A tryptophan sits in a loop of the target, the enzyme peptide-methionine (R)-S-oxide reductase, within a site that mixes nonpolar side chains, exposed backbone and charged residues. The binder is a helical minibinder of 65 residues.

Target sequence: MSYPDQRTADEWRAVLSKEQFRILREKGTEAPYSGKYDKFFSDSGVYTCAGCNAPLYKASHKFKSGCGWPAYFDSIPGAVTRHEDNSLGMARTEIVCSNCGGHLGHVFKGEGYPTPTDERHCVNSVSLNFSPEDKPVQEEKKDNAPETT

Starting binder: NPYDEILKVVKEAEKELEKIIKEFQKIFKKYGMPPYEQNIINMLLLEIRSELSKLRHEVEELKNQ

A model of the two together, with the target as the first chain:
């Protein structure tokens, strides 16, 4: 399986901070309550992948979980890919950016939050940037660039 | 040199943490703990593991400067 954005590890190191690389490319986890998006909420806008800038979550998807990481009950359609991860004896579902494969975090089900879905995407702030403008989300047939005329 | 000795200790701590994490999974399964409790504990364990990895990388950088 391959992603549309196929930069090599060295190419990623050239554009990502050390912490971004550890989390996005090496599946690290930021400390709880430390991320810039943990307690940040906006009425509008889009969270994008910090690596490839693909849109991932709308501001309306975010909710307050109290768990110490940004939480989303849904994603932009097709933006996030799931992988089962049974390492360390854990059964968990990793989520990654569908465009570049960057590690976002994990999705959990059945936790009972008063949200429209039965899911919580538990995402590292370091994996995200925030754009205050709403963006169209249909561009996934072309690589990595938002288009302006 | 001191960085090699520190790295040895950190690497051993990482190995021990992996053993501890696996033991938690056995306990969760033995008692049928609710998924949300498992999720909370496991995320904290994974964050601790990530911090040890970060410590190892920082010491490696100091050794190579």
């Amino acid at each position: 399986m391959s992603y549309p954005d196929q930069r090599t590890a060295d190419e990623w190191r050239a554009v990502l901070s050390k912490e971004q690389f550890r989390i996005l490319r090496e599946k690290g986890t930021e400390a709880p309550y430390s991320g810039k998006y943990d307690k940040f909420f906006s009425d509008s806008g889009v969270y994008t992948c910090a690596g490839c800038n693909a849109p991932l979550y709308k501001a309306s998807h975010k909710f307050k979980s109290g768990c110490g990481w940004p939480a989303y009950f849904d994603s932009i359609p097709g933006a996030v890919t799931r992988h089962e991860d049974n390492s360390l004896g854990m059964a968990r579902t990793e989520i990654v950016c569908s465009n570049c494969g960057g590690h976002l975090g994990h999705v959990f089900k059945g936790e009972g939050y008063p949200t429209p879905t039965d899911e919580r995407h538990c995402v590292n702030s370091v994996s995200l940037n925030f754009s205050p403008e709403d963006k169209p989300v249909q561009e996934e047939k072309k690589d990595n660039a938002p288009e302006t005329t | 040199n001191p960085y090699d000795e520190i790295l040895k200790v950190v690497k051993e701590a990482e190995k021990e943490l992996e053993k501890i994490i696996k033991e938690f999974q056995k306990i969760f399964k033995k008692y049928g703990m609710p998924p949300y409790e498992q999720n909370i504990i496991n995320m904290l364990l994974l964050e601790i593991r990530s911090e040890l990895s970060k410590l190892r990388h920082e010491v490696e950088e100091l050794k190579n400067q």

All structures and binding outcomes here are computed predictions of interface quality, and none has been checked by experiment. Each variant is made from the best design so far, the incumbent, and compared with it. Mutations are always in the binder. The first incumbent is the starting design, which cannot be placed on the target with confidence.

## Variant 1: positions 47 and 61

What happens with Glu47→Asp and Glu61→Lys, both in helix 2?

Result: Predicted binding is reduced, and the starting design stays. One mutation shortens an acidic side chain and the other reverses a charge, but neither design has a reliable placement, so contacts cannot explain the difference.

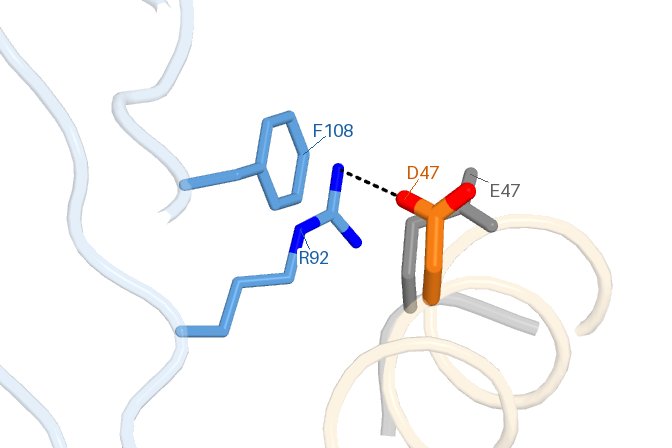
Glu47→Asp near target Arg92 and Phe108, with the old binder overlaid on the new pose (old side chain gray, new one orange, target residues blue). Throughout, dashed lines are the polar contacts of just the one model drawn; a bond that most other predictions lack is treated as absent in the text.

## Variant 2: position 18

How does Glu18→Ala in helix 1 fare?

Result: The modelled interface improves greatly, and this variant becomes the incumbent. The binder now adopts a well-defined pose, although Ala18 only grazes target Leu88. So light a contact suggests that the benefit comes from removing the glutamate, whose charge may be costly beside a nonpolar leucine.

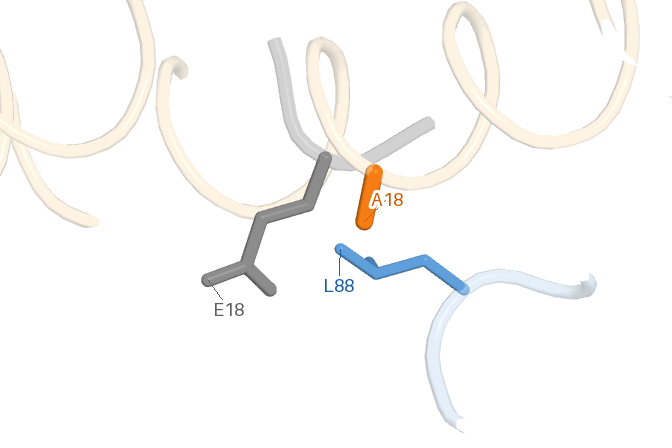
Glu18→Ala beside target Leu88.

## Variant 3: positions 47 and 50

What follows when Glu47→Gln and Ser50→Asn put two amides into helix 2?

Result: There is a large predicted loss. In the incumbent, Glu47 rests on target Thr29, Ala31 and Pro32. Ser50 lies against target Gly28 and Thr29, hydrogen bonding to the latter's backbone and to target Arg22. The variant has no dependable pose. Asparagine may be too large for serine's place, but either mutation could be responsible.

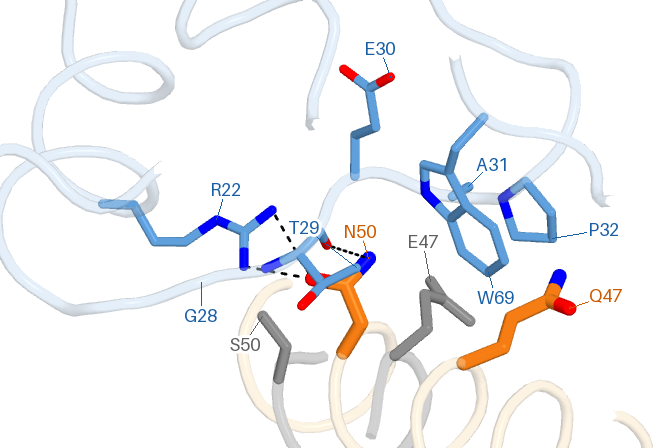
Glu47→Gln and Ser50→Asn with target Arg22, Gly28 to Pro32, and Trp69.

## Variant 4: position 44

Does Leu44→Met, a nonpolar exchange in helix 2, make a difference?

Result: Predicted binding is sharply reduced. Leu44 sits against target Pro32, whereas methionine only brushes target Trp69, and neighbouring binder Met43 loses its contact with target Cys122. Leucine's branched shape probably provides a fit that hydrophobicity alone cannot.

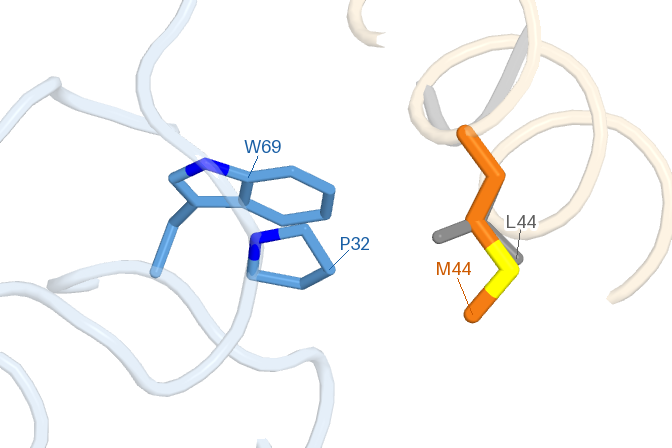
Leu44→Met with target Pro32 and Trp69.

## Variant 5: positions 25 and 58

What comes of pairing Gln25→Ser in helix 1 with Glu58→Lys in helix 2?

Result: The pair is predicted to be severely damaging, and the pose becomes uncertain. Gln25 normally lies against target Gly89 and Met90, while Glu58 forms a salt bridge with target Lys18. Serine may fall short of that loop, and lysine would face a like charge; the two effects cannot be separated.

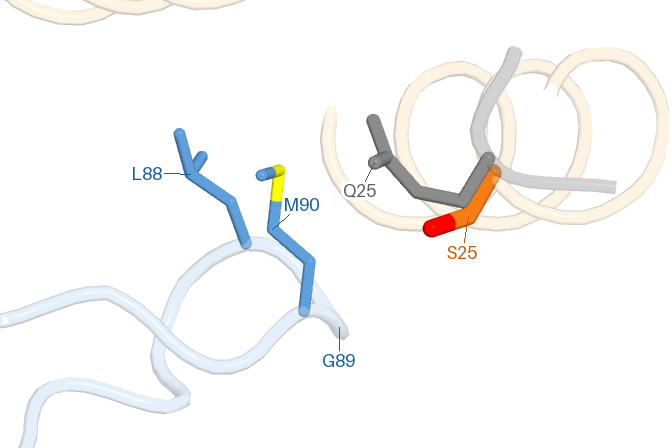
Gln25→Ser beside target Leu88, Gly89 and Met90.

## Variant 6: position 39

What does Asn39→Leu do in helix 2?

Result: The modelled interface deteriorates badly. Asn39 contacts target Phe108 and hydrogen bonds to target Glu111; with leucine, no trustworthy placement emerges. Leucine is similar in size but its side chain cannot donate a hydrogen bond, a likely reason for the loss.

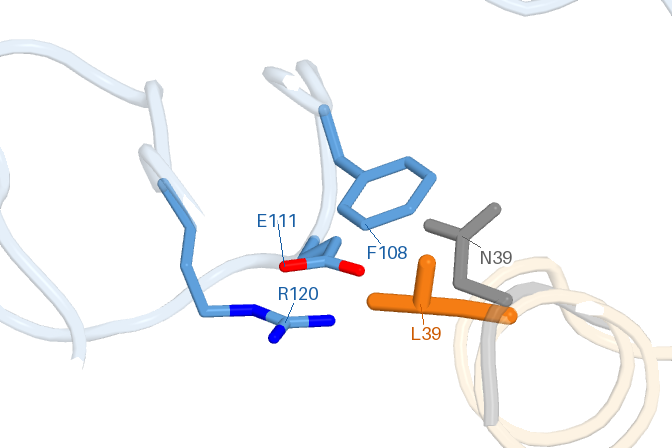
Asn39→Leu, overlaid on the incumbent's pose, with target Phe108, Glu111 and Arg120.

## Variant 7: position 42

How does the design respond to Asn42→Ala in helix 2?

Result: The mutation is expected to reduce affinity greatly. Asn42 presses against target Met90, while alanine scarcely reaches target Met90 and Arg92. Nearby contacts shift too: binder Leu46 leaves target Met90 for Leu88, and binder Lys22 loses that leucine. New hydrogen bonds, from binder Gln25 to the target's Gly89 backbone and from binder Arg49 to target Ser87, apparently do not compensate. Asn42 may help seat this loop.

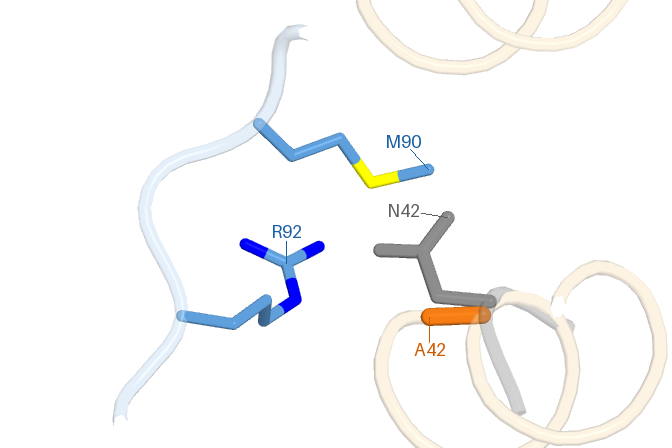
Asn42→Ala with target Met90 and Arg92.

## Variant 8: positions 36 and 46

What is the effect of Tyr36→Gly with Leu46→Ile, both in helix 2?

Result: Predicted binding is much reduced, and the binder cannot be positioned reliably. In the incumbent, Tyr36 leans on target Glu111, and Leu46 on target Met90 and Arg92. Glycine removes a side chain and tends to loosen helices, while isoleucine branches closer to the backbone than leucine. Either could matter.

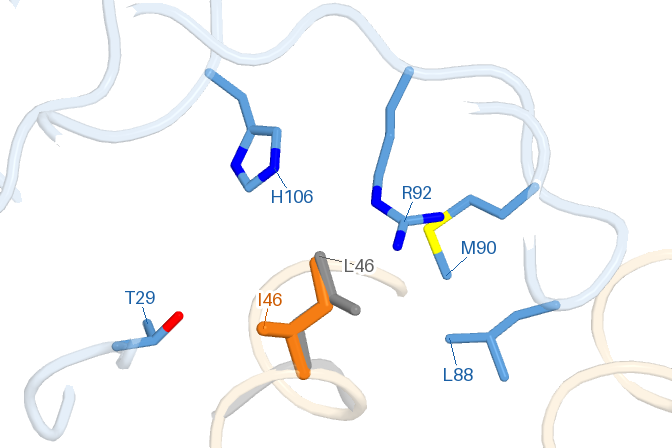
Leu46→Ile, overlaid on the incumbent's pose, near target Leu88, Met90 and Arg92.

## Variant 9: positions 35 and 36

What happens when Pro35→Arg and Tyr36→Lys add positive charge early in helix 2?

Result: There is a predicted gain, and both mutations join Ala18 in the incumbent. Pro35 makes no consistent target contact, and Arg35 only skims target Lys109. Lys36 keeps the tyrosine's contact with target Glu111 and adds target Tyr113. The extra packing, or positive charge near the glutamate, may help, though neither mutation can be credited alone.

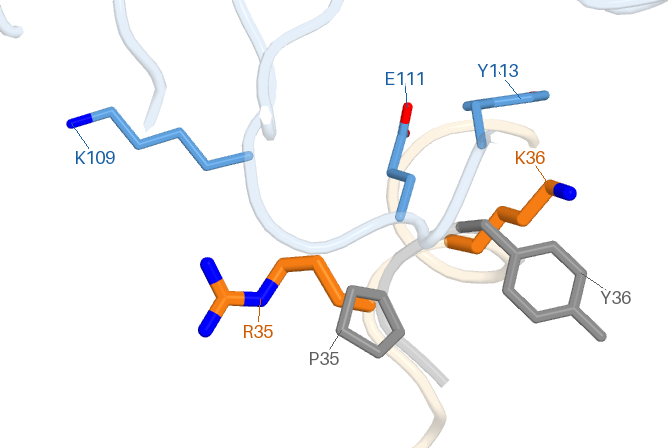
Pro35→Arg and Tyr36→Lys with target Lys109, Glu111 and Tyr113.

## Variant 10: positions 25 and 46

How do Gln25→Arg in helix 1 and Leu46→Asp in helix 2 perform together?

Result: The modelled interface deteriorates. Arg25 replaces glutamine's packing against target Gly89 and Met90 with a hydrogen bond to the Gly89 backbone. Asp46 loses target Met90 but keeps target Arg92, now with a salt bridge, and hydrogen bonds to target Thr29. Elsewhere, binder Ile21 reaches target Met90 and binder Arg49 bonds to the target's Lys27 backbone, while binder Lys22 leaves target Leu88. The added polar contacts may not repay the lost packing.

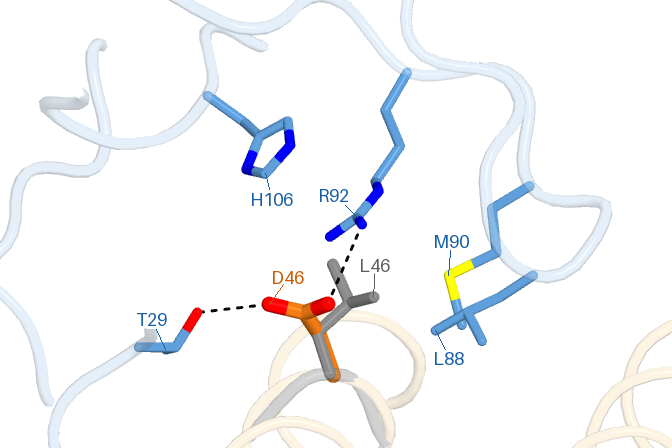
Leu46→Asp among target Thr29, Leu88, Met90, Arg92 and His106.

## Variant 11: position 46

What does Leu46→Asp do on its own?

Result: Predicted binding is reduced, so leucine stays. Aspartate again bonds to target Thr29 and pairs with target Arg92. It also touches target Leu88, and binder Arg49 no longer lies near the like charge of target Arg92. However, leucine's contact with target Met90 is gone. That loss, plus the cost of stripping water from a carboxylate, plausibly outweighs the salt bridge.

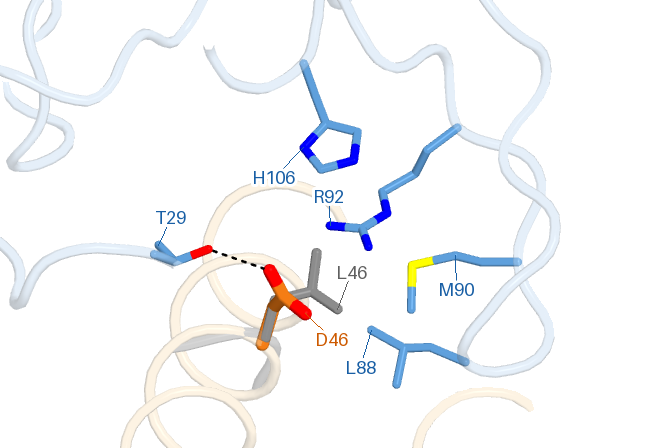
Leu46→Asp with target Thr29, Leu88, Met90 and Arg92.

## Variant 12: position 47

What changes when Glu47→Tyr places an aromatic ring in helix 2?

Result: The mutation is expected to enhance affinity and is carried forward. Tyr47 retains glutamate's contacts with target Thr29, Ala31 and Pro32, gives up target Trp69 and adds target Glu30. The salt bridge from binder Glu58 to target Lys18 also reappears. A broad, neutral ring probably covers this loop better and avoids placing negative charge near its glutamate.

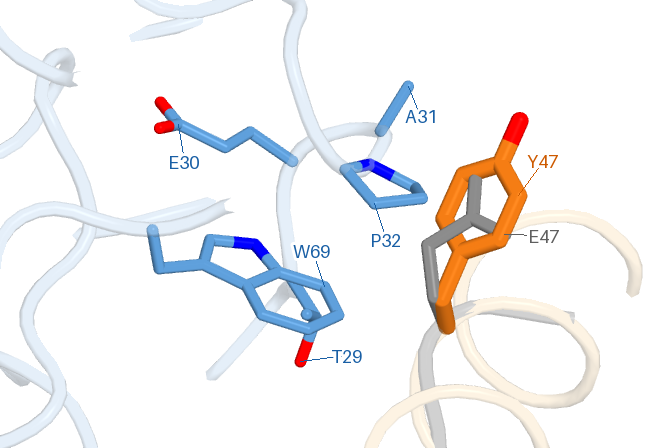
Glu47→Tyr with target Thr29 to Pro32 and Trp69.

## Variant 13: positions 47 and 50

How does helix 2 respond to Tyr47→Arg with Ser50→Val?

Result: The predicted loss is large, with no convincing pose. The variant removes both the ring that covers target Thr29 to Pro32 and the hydroxyl available to bond with target Arg22 and the Thr29 backbone. Valine may also crowd target Gly28, but each mutation's share is unknown.

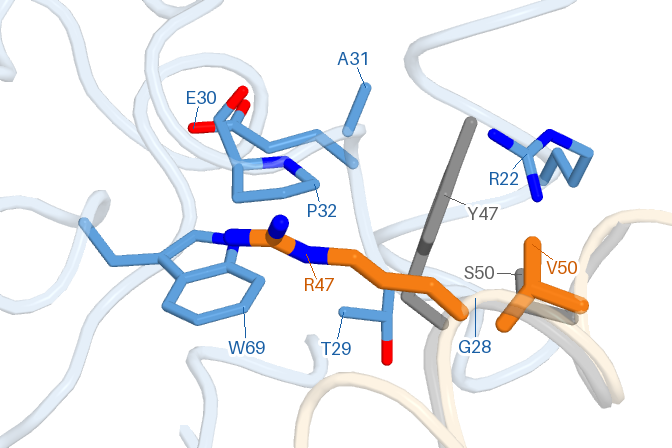
Tyr47→Arg and Ser50→Val, overlaid on the incumbent's pose, with target Arg22 and Gly28 to Pro32.

## Variant 14: position 47

Where does the single mutation Tyr47→Asn lead?

Result: It is predicted to be highly damaging. Asparagine hydrogen bonds to the backbone of target Thr29 and Glu30 but lacks tyrosine's packing along that loop, and binder Glu58 loses its salt bridge with target Lys18. Covering the loop seems to count for more here than bonding to it.

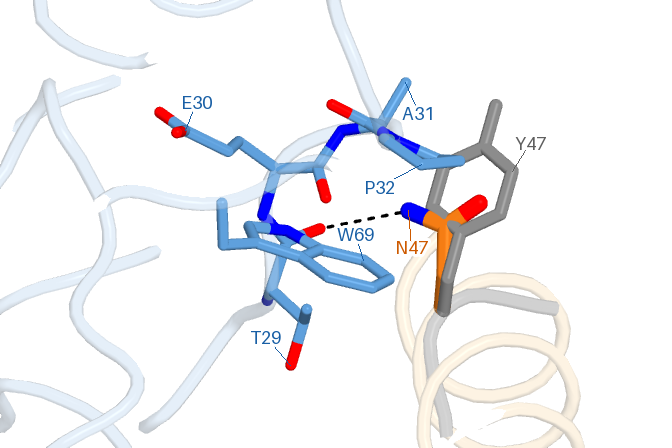
Tyr47→Asn beside target Thr29 to Pro32 and Trp69.

## Variant 15: positions 39 and 49

What results from combining Asn39→Phe and Arg49→Gly in helix 2?

Result: The modelled interface deteriorates severely, leaving the pose in doubt. Phenylalanine cannot reproduce Asn39's hydrogen bond to target Glu111. Glycine removes a positive charge near target Arg92, but also the side chain resting on target Leu88, and it may weaken the helix. This pair alone does not show which matters more.

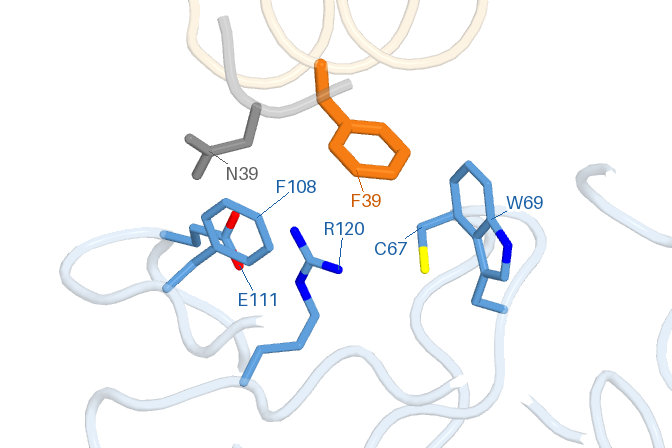
Asn39→Phe with target Cys67, Trp69, Phe108, Glu111 and Arg120.

## Variant 16: positions 47 and 50

How do two acidic replacements, Tyr47→Asp and Ser50→Glu, fare?

Result: They are expected to reduce affinity steeply, and no secure placement is found. Aspartate is probably too short to cover target Thr29 to Pro32 as tyrosine does. Glutamate could in principle pair with target Arg22, but may not fit serine's spot against target Gly28 and Thr29. Neither effect is isolated.

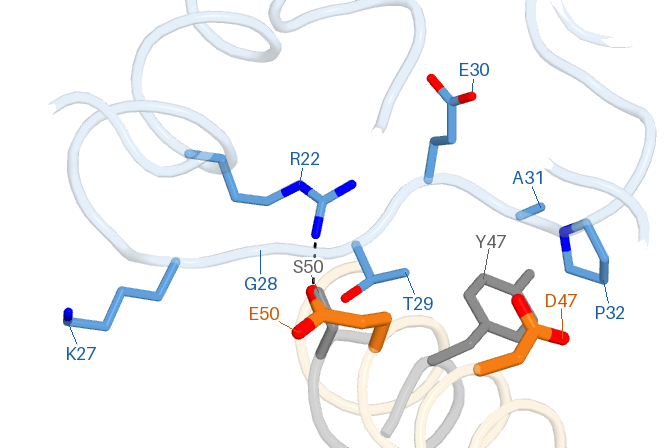
Tyr47→Asp and Ser50→Glu with target Arg22 and Lys27 to Pro32.

## Variant 17: position 39

What does Asn39→Phe do when binder Arg49 is left in place?

Result: Predicted binding is greatly reduced, the pose is unreliable, and the incumbent stands. Both leucine and phenylalanine therefore fare poorly here, despite the neighbouring ring of target Phe108. Their shared inability to hydrogen bond with target Glu111 is the simplest explanation.

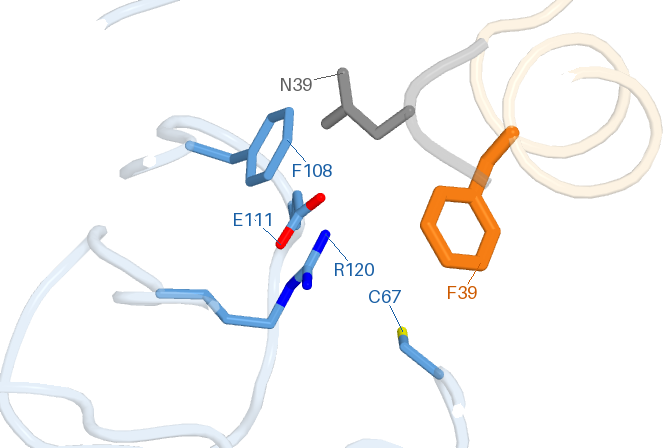
Asn39→Phe near target Cys67, Phe108, Glu111 and Arg120.

## What this target wants

The best design is variant 12, which carries Glu18→Ala, Pro35→Arg, Tyr36→Lys and Glu47→Tyr. Its interface is confidently modelled, and predicted binding is greatly improved over the start.

Final binder: NPYDEILKVVKEAEKELAKIIKEFQKIFKKYGMPRKEQNIINMLLLYIRSELSKLRHEVEELKNQ

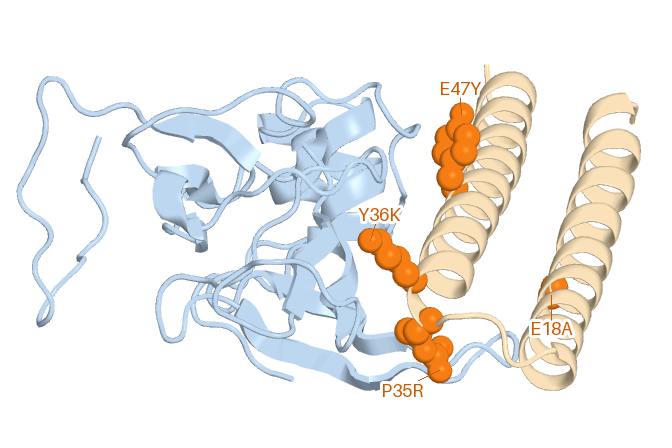
The final complex, with the target pale blue, the binder pale orange and side chains that differ from the start as orange spheres.

Helix 2 carries most of the interface. The predictions favor a broad aromatic at binder position 47, over target Thr29 to Pro32, and leucines at binder 44 and 46, the first against target Pro32 and the second against target Met90 and Arg92. They also favor asparagine at binder 39, to bond with target Glu111, and at binder 42, to meet target Met90. In helix 1, a small, neutral residue at 18 suits the approach to target Leu88.

Support for a small hydroxyl-bearing side chain at binder 50, glutamine at 25, basic residues at 35 and 36, and an acid at 58 is less direct, since these change only alongside other mutations. In the final model, binder Met43 nestles against target Trp69, Phe108 and Cys122, while binder Glu51 and Glu61 pair with target Arg22 and Lys18 respectively, but no variant isolates their value.

The predictions argue against glutamate at binder 18, bulky nonpolar residues at 39, alanine at 42 and methionine at 44. At binder 46 and 47, they favor keeping the packing over substituting a short polar side chain, even one that adds a hydrogen bond or salt bridge.